# Side-chain replacements in a nanobody designed against a glutaredoxin

A loop tryptophan, with hydrophobic neighbours and acidic residues beyond them, distinguished the site on the target, a glutaredoxin from an Acidobacteriota bacterium.

Target sequence: MSSELKQQVEDLIVNNPVHVFMKGTPEWPQCGFSKATCDALRSIDVQFTATNVLEDLDDYRATLLDVAAWPTIPQVFIGGDFVGGCDIVLEMLRNGELEEKIGALTEE

Starting nanobody (VHH): EVQLVESGGGLVQAGGSLRLSCVASGIISKYSVLAWYRQPPGNERDWVATINYIESHYADSVKGRFTVSRDNAKNTLYLQMNSLEPEDTATYYCWDRKRKIWGQGTLVTVSS

Structure prediction before any mutation:
Amino acid sequence: MSSELKQQVEDLIVNNPVHVFMKGTPEWPQCGFSKATCDALRSIDVQFTATNVLEDLDDYRATLLDVAAWPTIPQVFIGGDFVGGCDIVLEMLRNGELEEKIGALTEE
Amino acid sequence: EVQLVESGGGLVQAGGSLRLSCVASGIISKYSVLAWYRQPPGNERDWVATINYIESHYADSVKGRFTVSRDNAKNTLYLQMNSLEPEDTATYYCWDRKRKIWGQGTLVTVSS
Repeated sequence: MSSELKQQVEDLIVNNPVHVFMKGTPEWPQCGFSKATCDALRSIDVQFTATNVLEDLDDYRATLLDVAAWPTIPQVFIGGDFVGGCDIVLEMLRNGELEEKIGALTEE
Repeated sequence: EVQLVESGGGLVQAGGSLRLSCVASGIISKYSVLAWYRQPPGNERDWVATINYIESHYADSVKGRFTVSRDNAKNTLYLQMNSLEPEDTATYYCWDRKRKIWGQGTLVTVSS
């Protein structure tokens, strides 16, 4: 049922400080956008968790559209906030805002 | 507290155009994900378009006819709707993903 998947997705977002919904795994990305997103996070030594949406692609796409209003993969969540896909993550890396948002997770 | 207020709806003939606005009462980050949804009469709310700083995305039913844009200096989200069809008749809502807030909606009626 789609409501069960929505709850699972929301739990992943809330319970993991940095979570990436991607095609493939961080060790074996299945698309260039997913790979570039992982590379960006690794370049600043960020620990992150990932969900391989290819295991149930149509249901993940529908669910993530409902959760984040974003139709494409990858999707990056930091501190429970939807950040965006690959392009915005790379822009935030270039301008230093990705490091700032990650750093804010460990401050009081 | 941030509020979203839509405007620009009205009655328009098929083939016409309208531009909707959504004004936020507070600062919206350029990285915020903002969206338009619509609710046709007697139906559920449907996703229309989403924009962040770099990307915009559209439902297939509006692709090529609608354009979402934003003016961050004015805290305003826009939806330019061209080549309107009677099936576009709906109440249009803007949505801020981060705050999970909706506007009150603006009605668009497209007559044949």

All structures and changes in binding were computed, and none was checked by experiment. Numbering runs sequentially along each chain and follows no antibody scheme.

In the starting model, the nanobody's CDR2 gathered around target Trp70, CDR1 reached the helical surface from Ile88 to Glu97, and CDR3 lay against Val67, Ala68, Ala69, Asp81 and Phe82. A script chose the replacements, making each mutant from the best design so far.

## CDR1 and the helical surface

The first mutant combined Y31Q and E55D. Tyr31 had rested against target Ile88, Met92 and Glu97 and hydrogen-bonded to Asn95 and Glu97, while Glu55 had touched target Trp70 near the like-charged Asp87. The predicted interaction lost strength against the starting design. No reliable binding geometry emerged, and the effects of the replacements could not be separated.

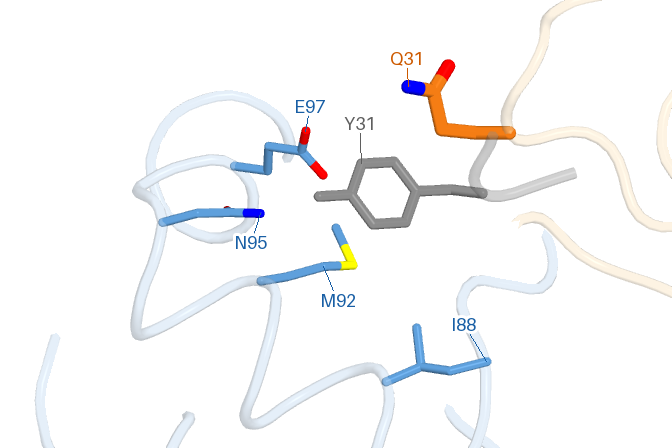
Y31Q is shown with the old side chain in gray, the new one in orange, and target Ile88, Met92, Asn95 and Glu97 in blue. Only one of the repeated predictions is pictured each time, with dashes for its possible hydrogen bonds; the text goes by what most predictions agree on, which may be fewer bonds.

Y31N changed only that tyrosine on the helical surface. Compared with the starting design, computed binding was worse. The mutant could not be placed with confidence, but asparagine was probably too small to supply both the ring's packing and the hydroxyl's reach.

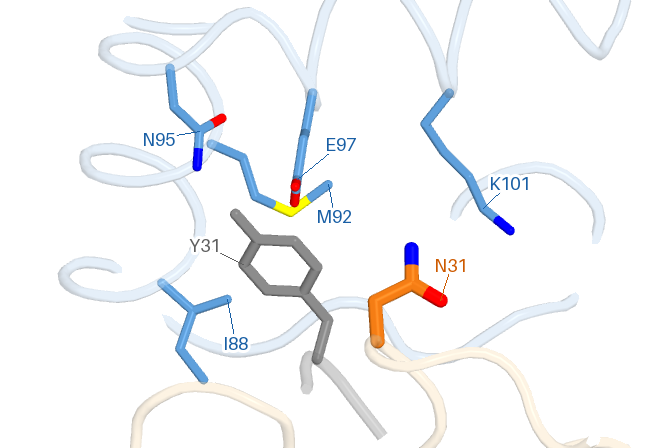
Y31N is shown with target Ile88, Met92, Asn95, Glu97 and Lys101.

## CDR3 near target Ala68

R97V replaced an arginine that had hydrogen-bonded to the backbone of target Val67 and contacted Val67, Ala68 and Phe82. The mutant was predicted to be a far stronger binder and became the best design so far. Val97 touched only Ala68, while binder Glu55 gained contact with target Asp87. Removing a long, charged side chain from a nonpolar patch may have outweighed the lost hydrogen bond.

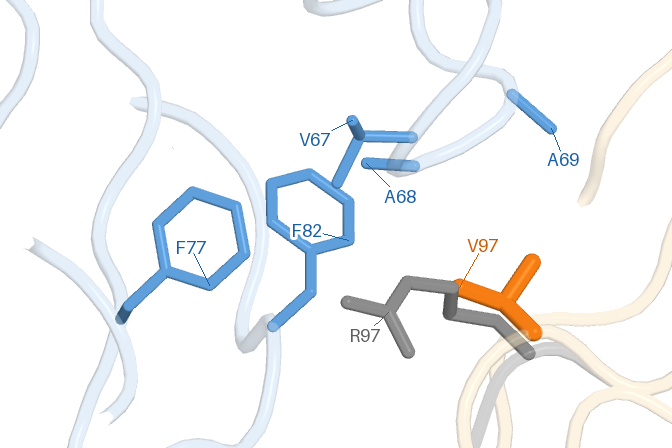
R97V is shown with target Val67, Ala68, Ala69, Phe77 and Phe82.

## Around the target's tryptophan loop

V33I and N52D were made together. Val33 had contacted target Trp70 and Phe82, and Asn52 had also leaned on Trp70. So edited, the nanobody was expected to bind far less strongly than the best design so far. Its placement was uncertain, and this mutant alone could not assign the loss to either replacement.

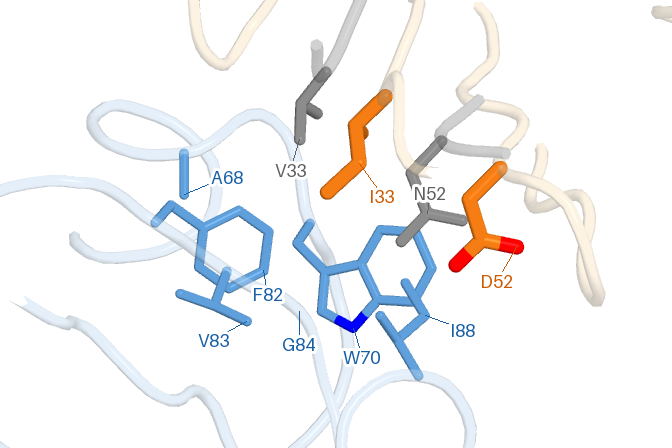
V33I and N52D are shown with target Ala68, Trp70, Phe82 and Ile88.

N52D was then made alone, at the asparagine beside target Trp70. For predicted binding, it was very harmful. The model gave no dependable complex. Because aspartate nearly matches asparagine in shape, the likely cause was the added charge or the lost amide.

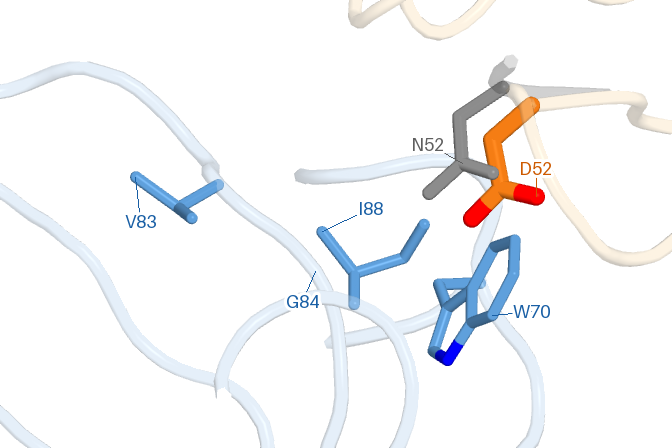
N52D is shown with target Trp70, Val83, Gly84 and Ile88.

T50R replaced a threonine that had hydrogen-bonded to the backbone of target Ala69 and nestled against Ala69 and Trp70. The modelled interaction lost much of its strength. No arrangement was trustworthy, although arginine was plausibly too large for a position so near the target backbone.

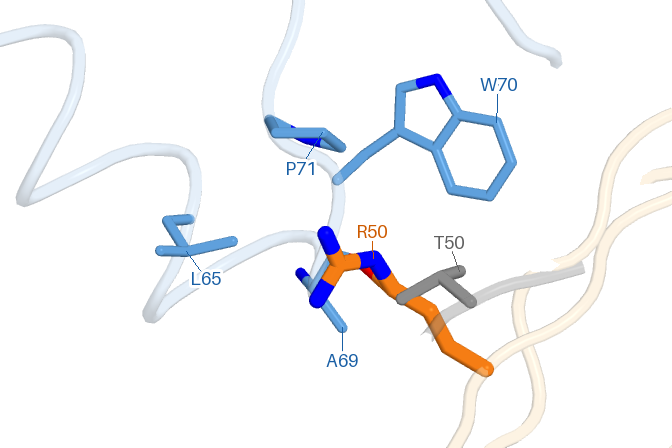
T50R is shown with target Leu65, Ala69, Trp70 and Pro71.

Another mutant paired N52D with H57V. Both original residues had touched target Trp70, and His57 had also met Pro71. Against the best design so far, predicted binding came out far worse. The complex was poorly defined, and since N52D alone had caused a large loss, little could be inferred about Val57.

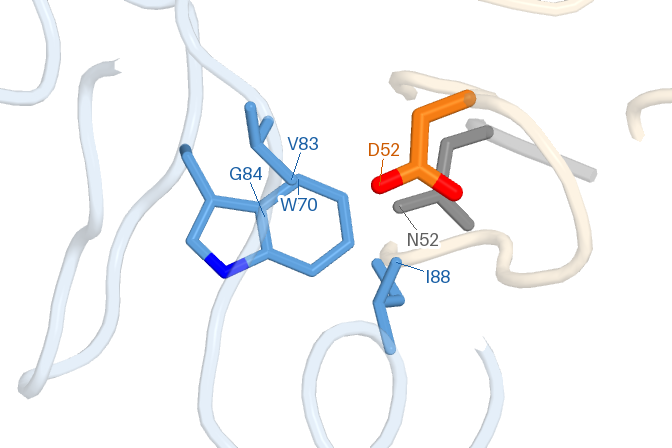
N52D is shown beside target Trp70, Val83, Gly84 and Ile88.

## CDR2 between target Trp70 and Ile88

Y53L and I54L altered adjacent residues, both of which had touched target Ile88, with Ile54 also reaching Glu91. This mutant was a stronger predicted binder, and both replacements were carried forward with R97V. Leu53 stayed on Ile88, and Leu54 contacted Asp87 and Ile88. Elsewhere, binder Asn52 gained contact with Ile88, Glu55 lost its contact with Asp87, and Lys98 came near the like-charged target Lys101. The loop may have fitted better around Ile88, though neither leucine could be credited alone.

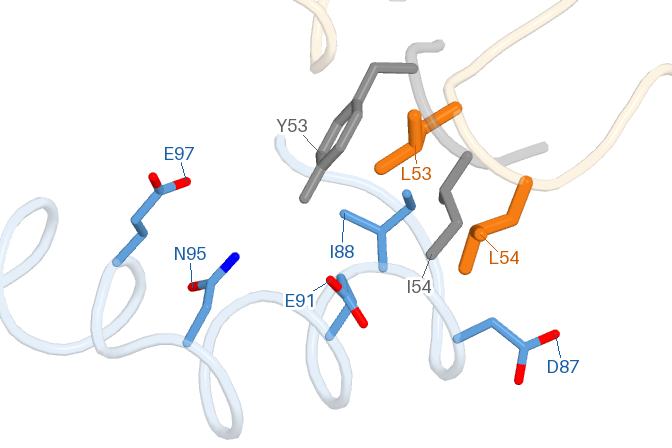
Y53L and I54L are shown with target Asp87, Ile88, Glu91, Asn95 and Glu97.

N52D was tested in this background, where Asn52 touched target Trp70 and Ile88. With this replacement, the nanobody was expected to bind far less strongly. Asp52 kept the same partners, so contacts did not explain the loss. The cost of stripping water from a carboxylate between nonpolar side chains would fit every mutant carrying N52D.

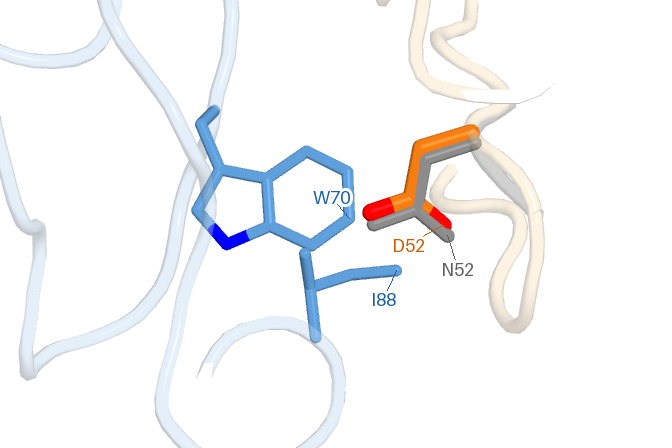
N52D is shown with target Trp70 and Ile88.

H57V, now alone, replaced the histidine lying against target Trp70 and Pro71. It was detrimental to computed binding. Valine retained both neighbours, leaving no evident cause, although a flat imidazole may have covered their rings better.

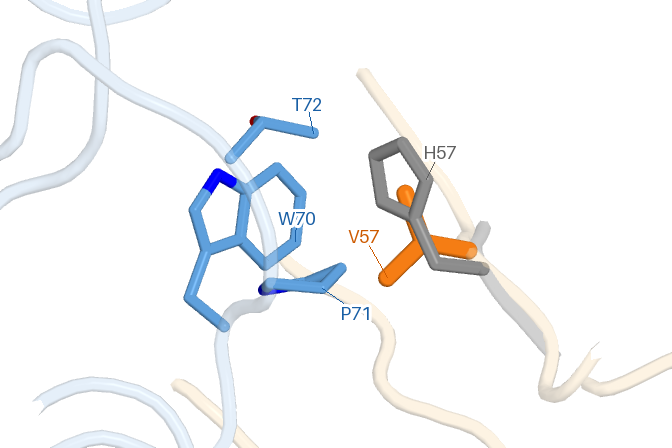
H57V is shown with target Trp70, Pro71 and Thr72.

## The target helices from Asp87 to Glu97

Y31K was combined with L54F. Tyr31 had contacted target Met92 and Glu97 and hydrogen-bonded to Asn95 and Glu97, and Leu54 had touched Asp87 and Ile88. The predicted interaction was much weaker than that of the best design so far. No credible geometry was obtained, and the missing tyrosine, the bulkier phenylalanine or both could have been responsible.

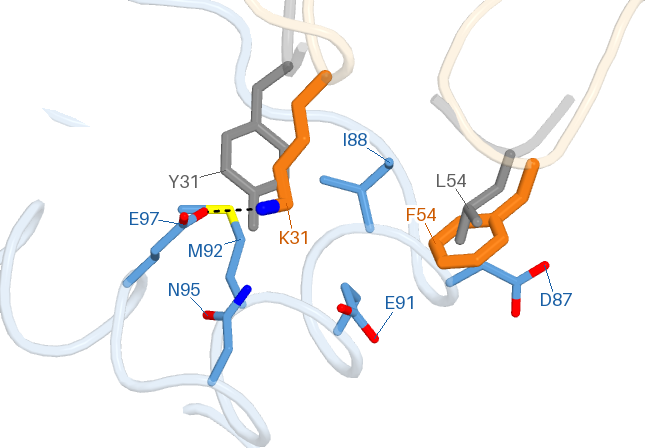
Y31K and L54F are shown with target Asp87, Ile88, Glu91, Met92, Asn95 and Glu97.

Y31F removed only the hydroxyl from the tyrosine bonded to target Asn95 and Glu97. Set against the best design so far, it was worse in predicted binding. Phe31 lay against Ile88, Met92 and Glu97 without the hydrogen bonds, and binder Asn52 lost contact with Ile88. The hydroxyl therefore appeared to contribute something that ring packing could not replace.

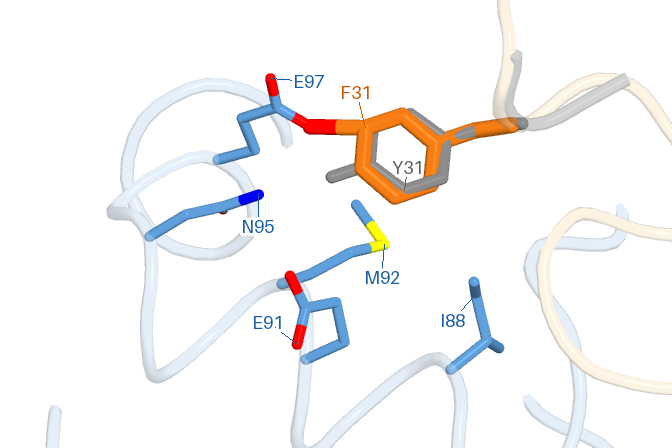
Y31F is shown with target Ile88, Glu91, Met92, Asn95 and Glu97.

## The target loop and the Phe82 strand

T50D and L53A changed the threonine that had bonded to the target Ala69 backbone beside Trp70, and the leucine on target Ile88. The result was predicted to be a far weaker binder. Its position on the target was unresolved. As with T50R, a charge may have been poorly tolerated against the loop, but the shortening at position 53 could also have contributed.

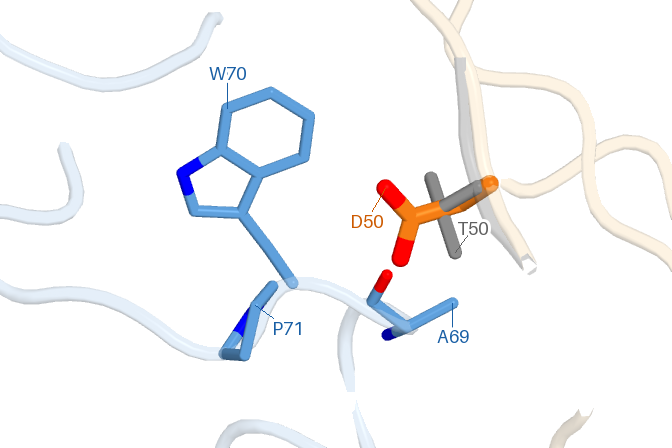
T50D, laid onto the earlier design's pose, is shown with target Ala69, Trp70 and Pro71.

V33I alone enlarged a valine that by then touched only target Phe82. The edited nanobody was expected to bind more strongly and became the best design so far. Ile33 gained no new partner, but its extra carbon may have filled space against the ring. This suggested that N52D had driven the loss when the two were paired, although the background had since changed.

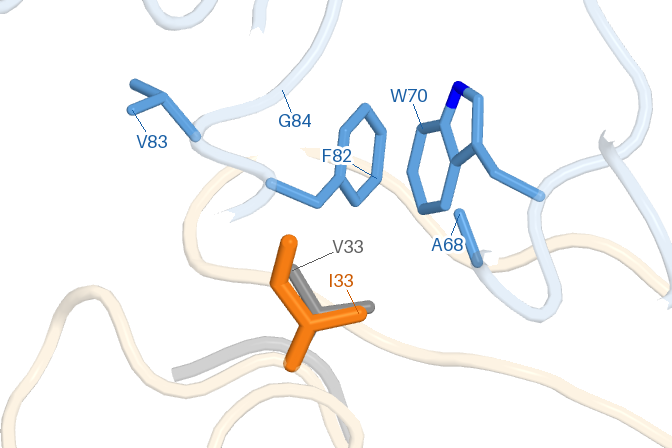
V33I is shown with target Ala68, Trp70, Phe82, Val83 and Gly84.

## Target Pro71 and the acidic residues

H57I was made with K98Y. His57 had contacted target Trp70 and Pro71, and Lys98 had formed a salt bridge with target Asp81 while lying near Lys101. The pair was very harmful to predicted binding. The model was too uncertain to define contacts. Losing the histidine, as in H57V, and losing the salt bridge were both plausible causes.

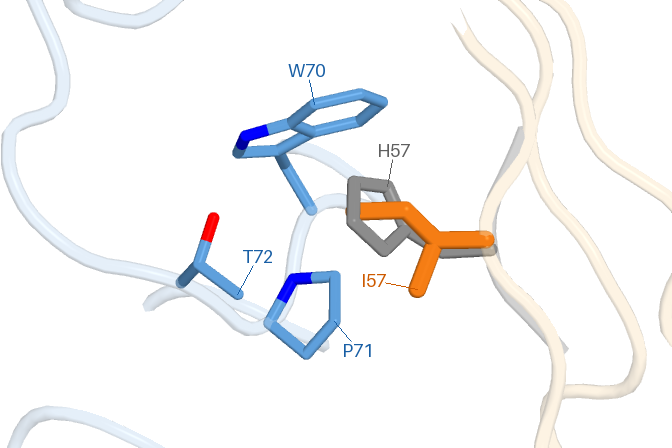
H57I is shown with target Trp70, Pro71 and Thr72.

Y31R replaced the tyrosine that engaged target Met92, Asn95 and Glu97. The computed interaction lost a great deal of strength against the best design so far. Arg31 formed a salt bridge with Glu97 but no longer engaged Met92 or Asn95, and binder Lys30 lost its own bridge to Glu97. The mutant apparently exchanged one ion pair for another while giving up the tyrosine's contributions.

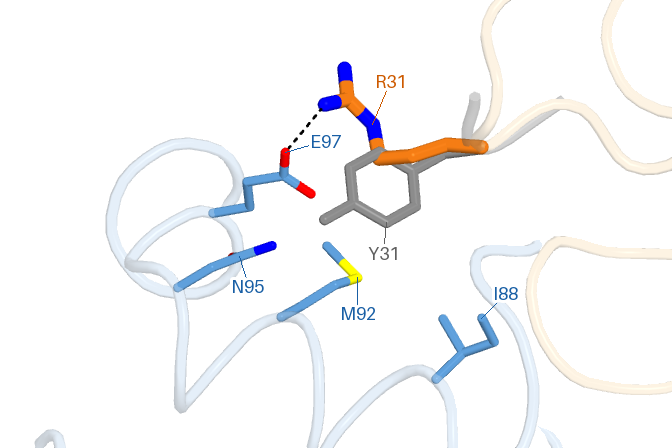
Y31R is shown with target Ile88, Met92, Asn95 and Glu97.

## The whole interface

The best design overall carried V33I, Y53L, I54L and R97V. Its interface was modelled with confidence, and it was predicted to bind far better than the starting nanobody.

Final sequence: EVQLVESGGGLVQAGGSLRLSCVASGIISKYSILAWYRQPPGNERDWVATINLLESHYADSVKGRFTVSRDNAKNTLYLQMNSLEPEDTATYYCWDVKRKIWGQGTLVTVSS

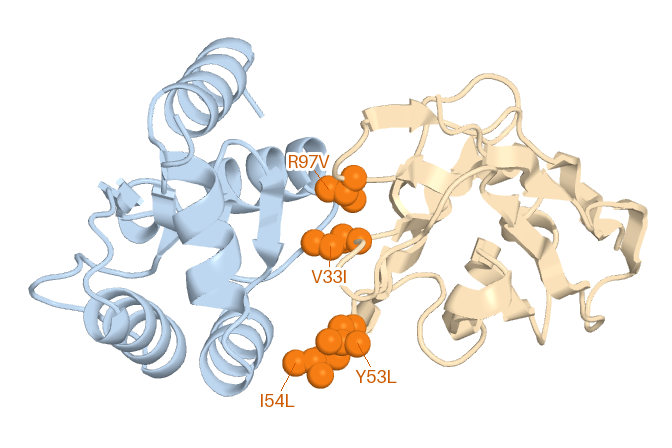
The final complex is shown with the target in pale blue, the binder in pale orange, and side chains that differ from the start as orange spheres.

The predictions favored aliphatic side chains facing the target's nonpolar patches: valine at binder position 97 against Ala68, which gave the largest gain, isoleucine at 33 against Phe82, and leucines at 53 and 54 near Ile88. The leucines were supported only as a pair, and Leu53 made no direct contact in the final model. Binder Tyr37 and Trp47 also touched the target loop but were never varied.

Around target Trp70, the predictions favored keeping the binder's polar residues: a small hydrogen-bonding threonine at 50, a neutral asparagine at 52 and a histidine ring at 57. On the helical surface they favored tyrosine at 31, apparently for both its ring and its hydroxyl. Binder Lys30 and Lys98 paired with target Glu97 and Asp81, although neither lysine was tested alone. The models argued against charged residues at 50, aspartate at 52, branched aliphatic residues at 57, and trading Tyr31 for a positive charge, even beside a target glutamate.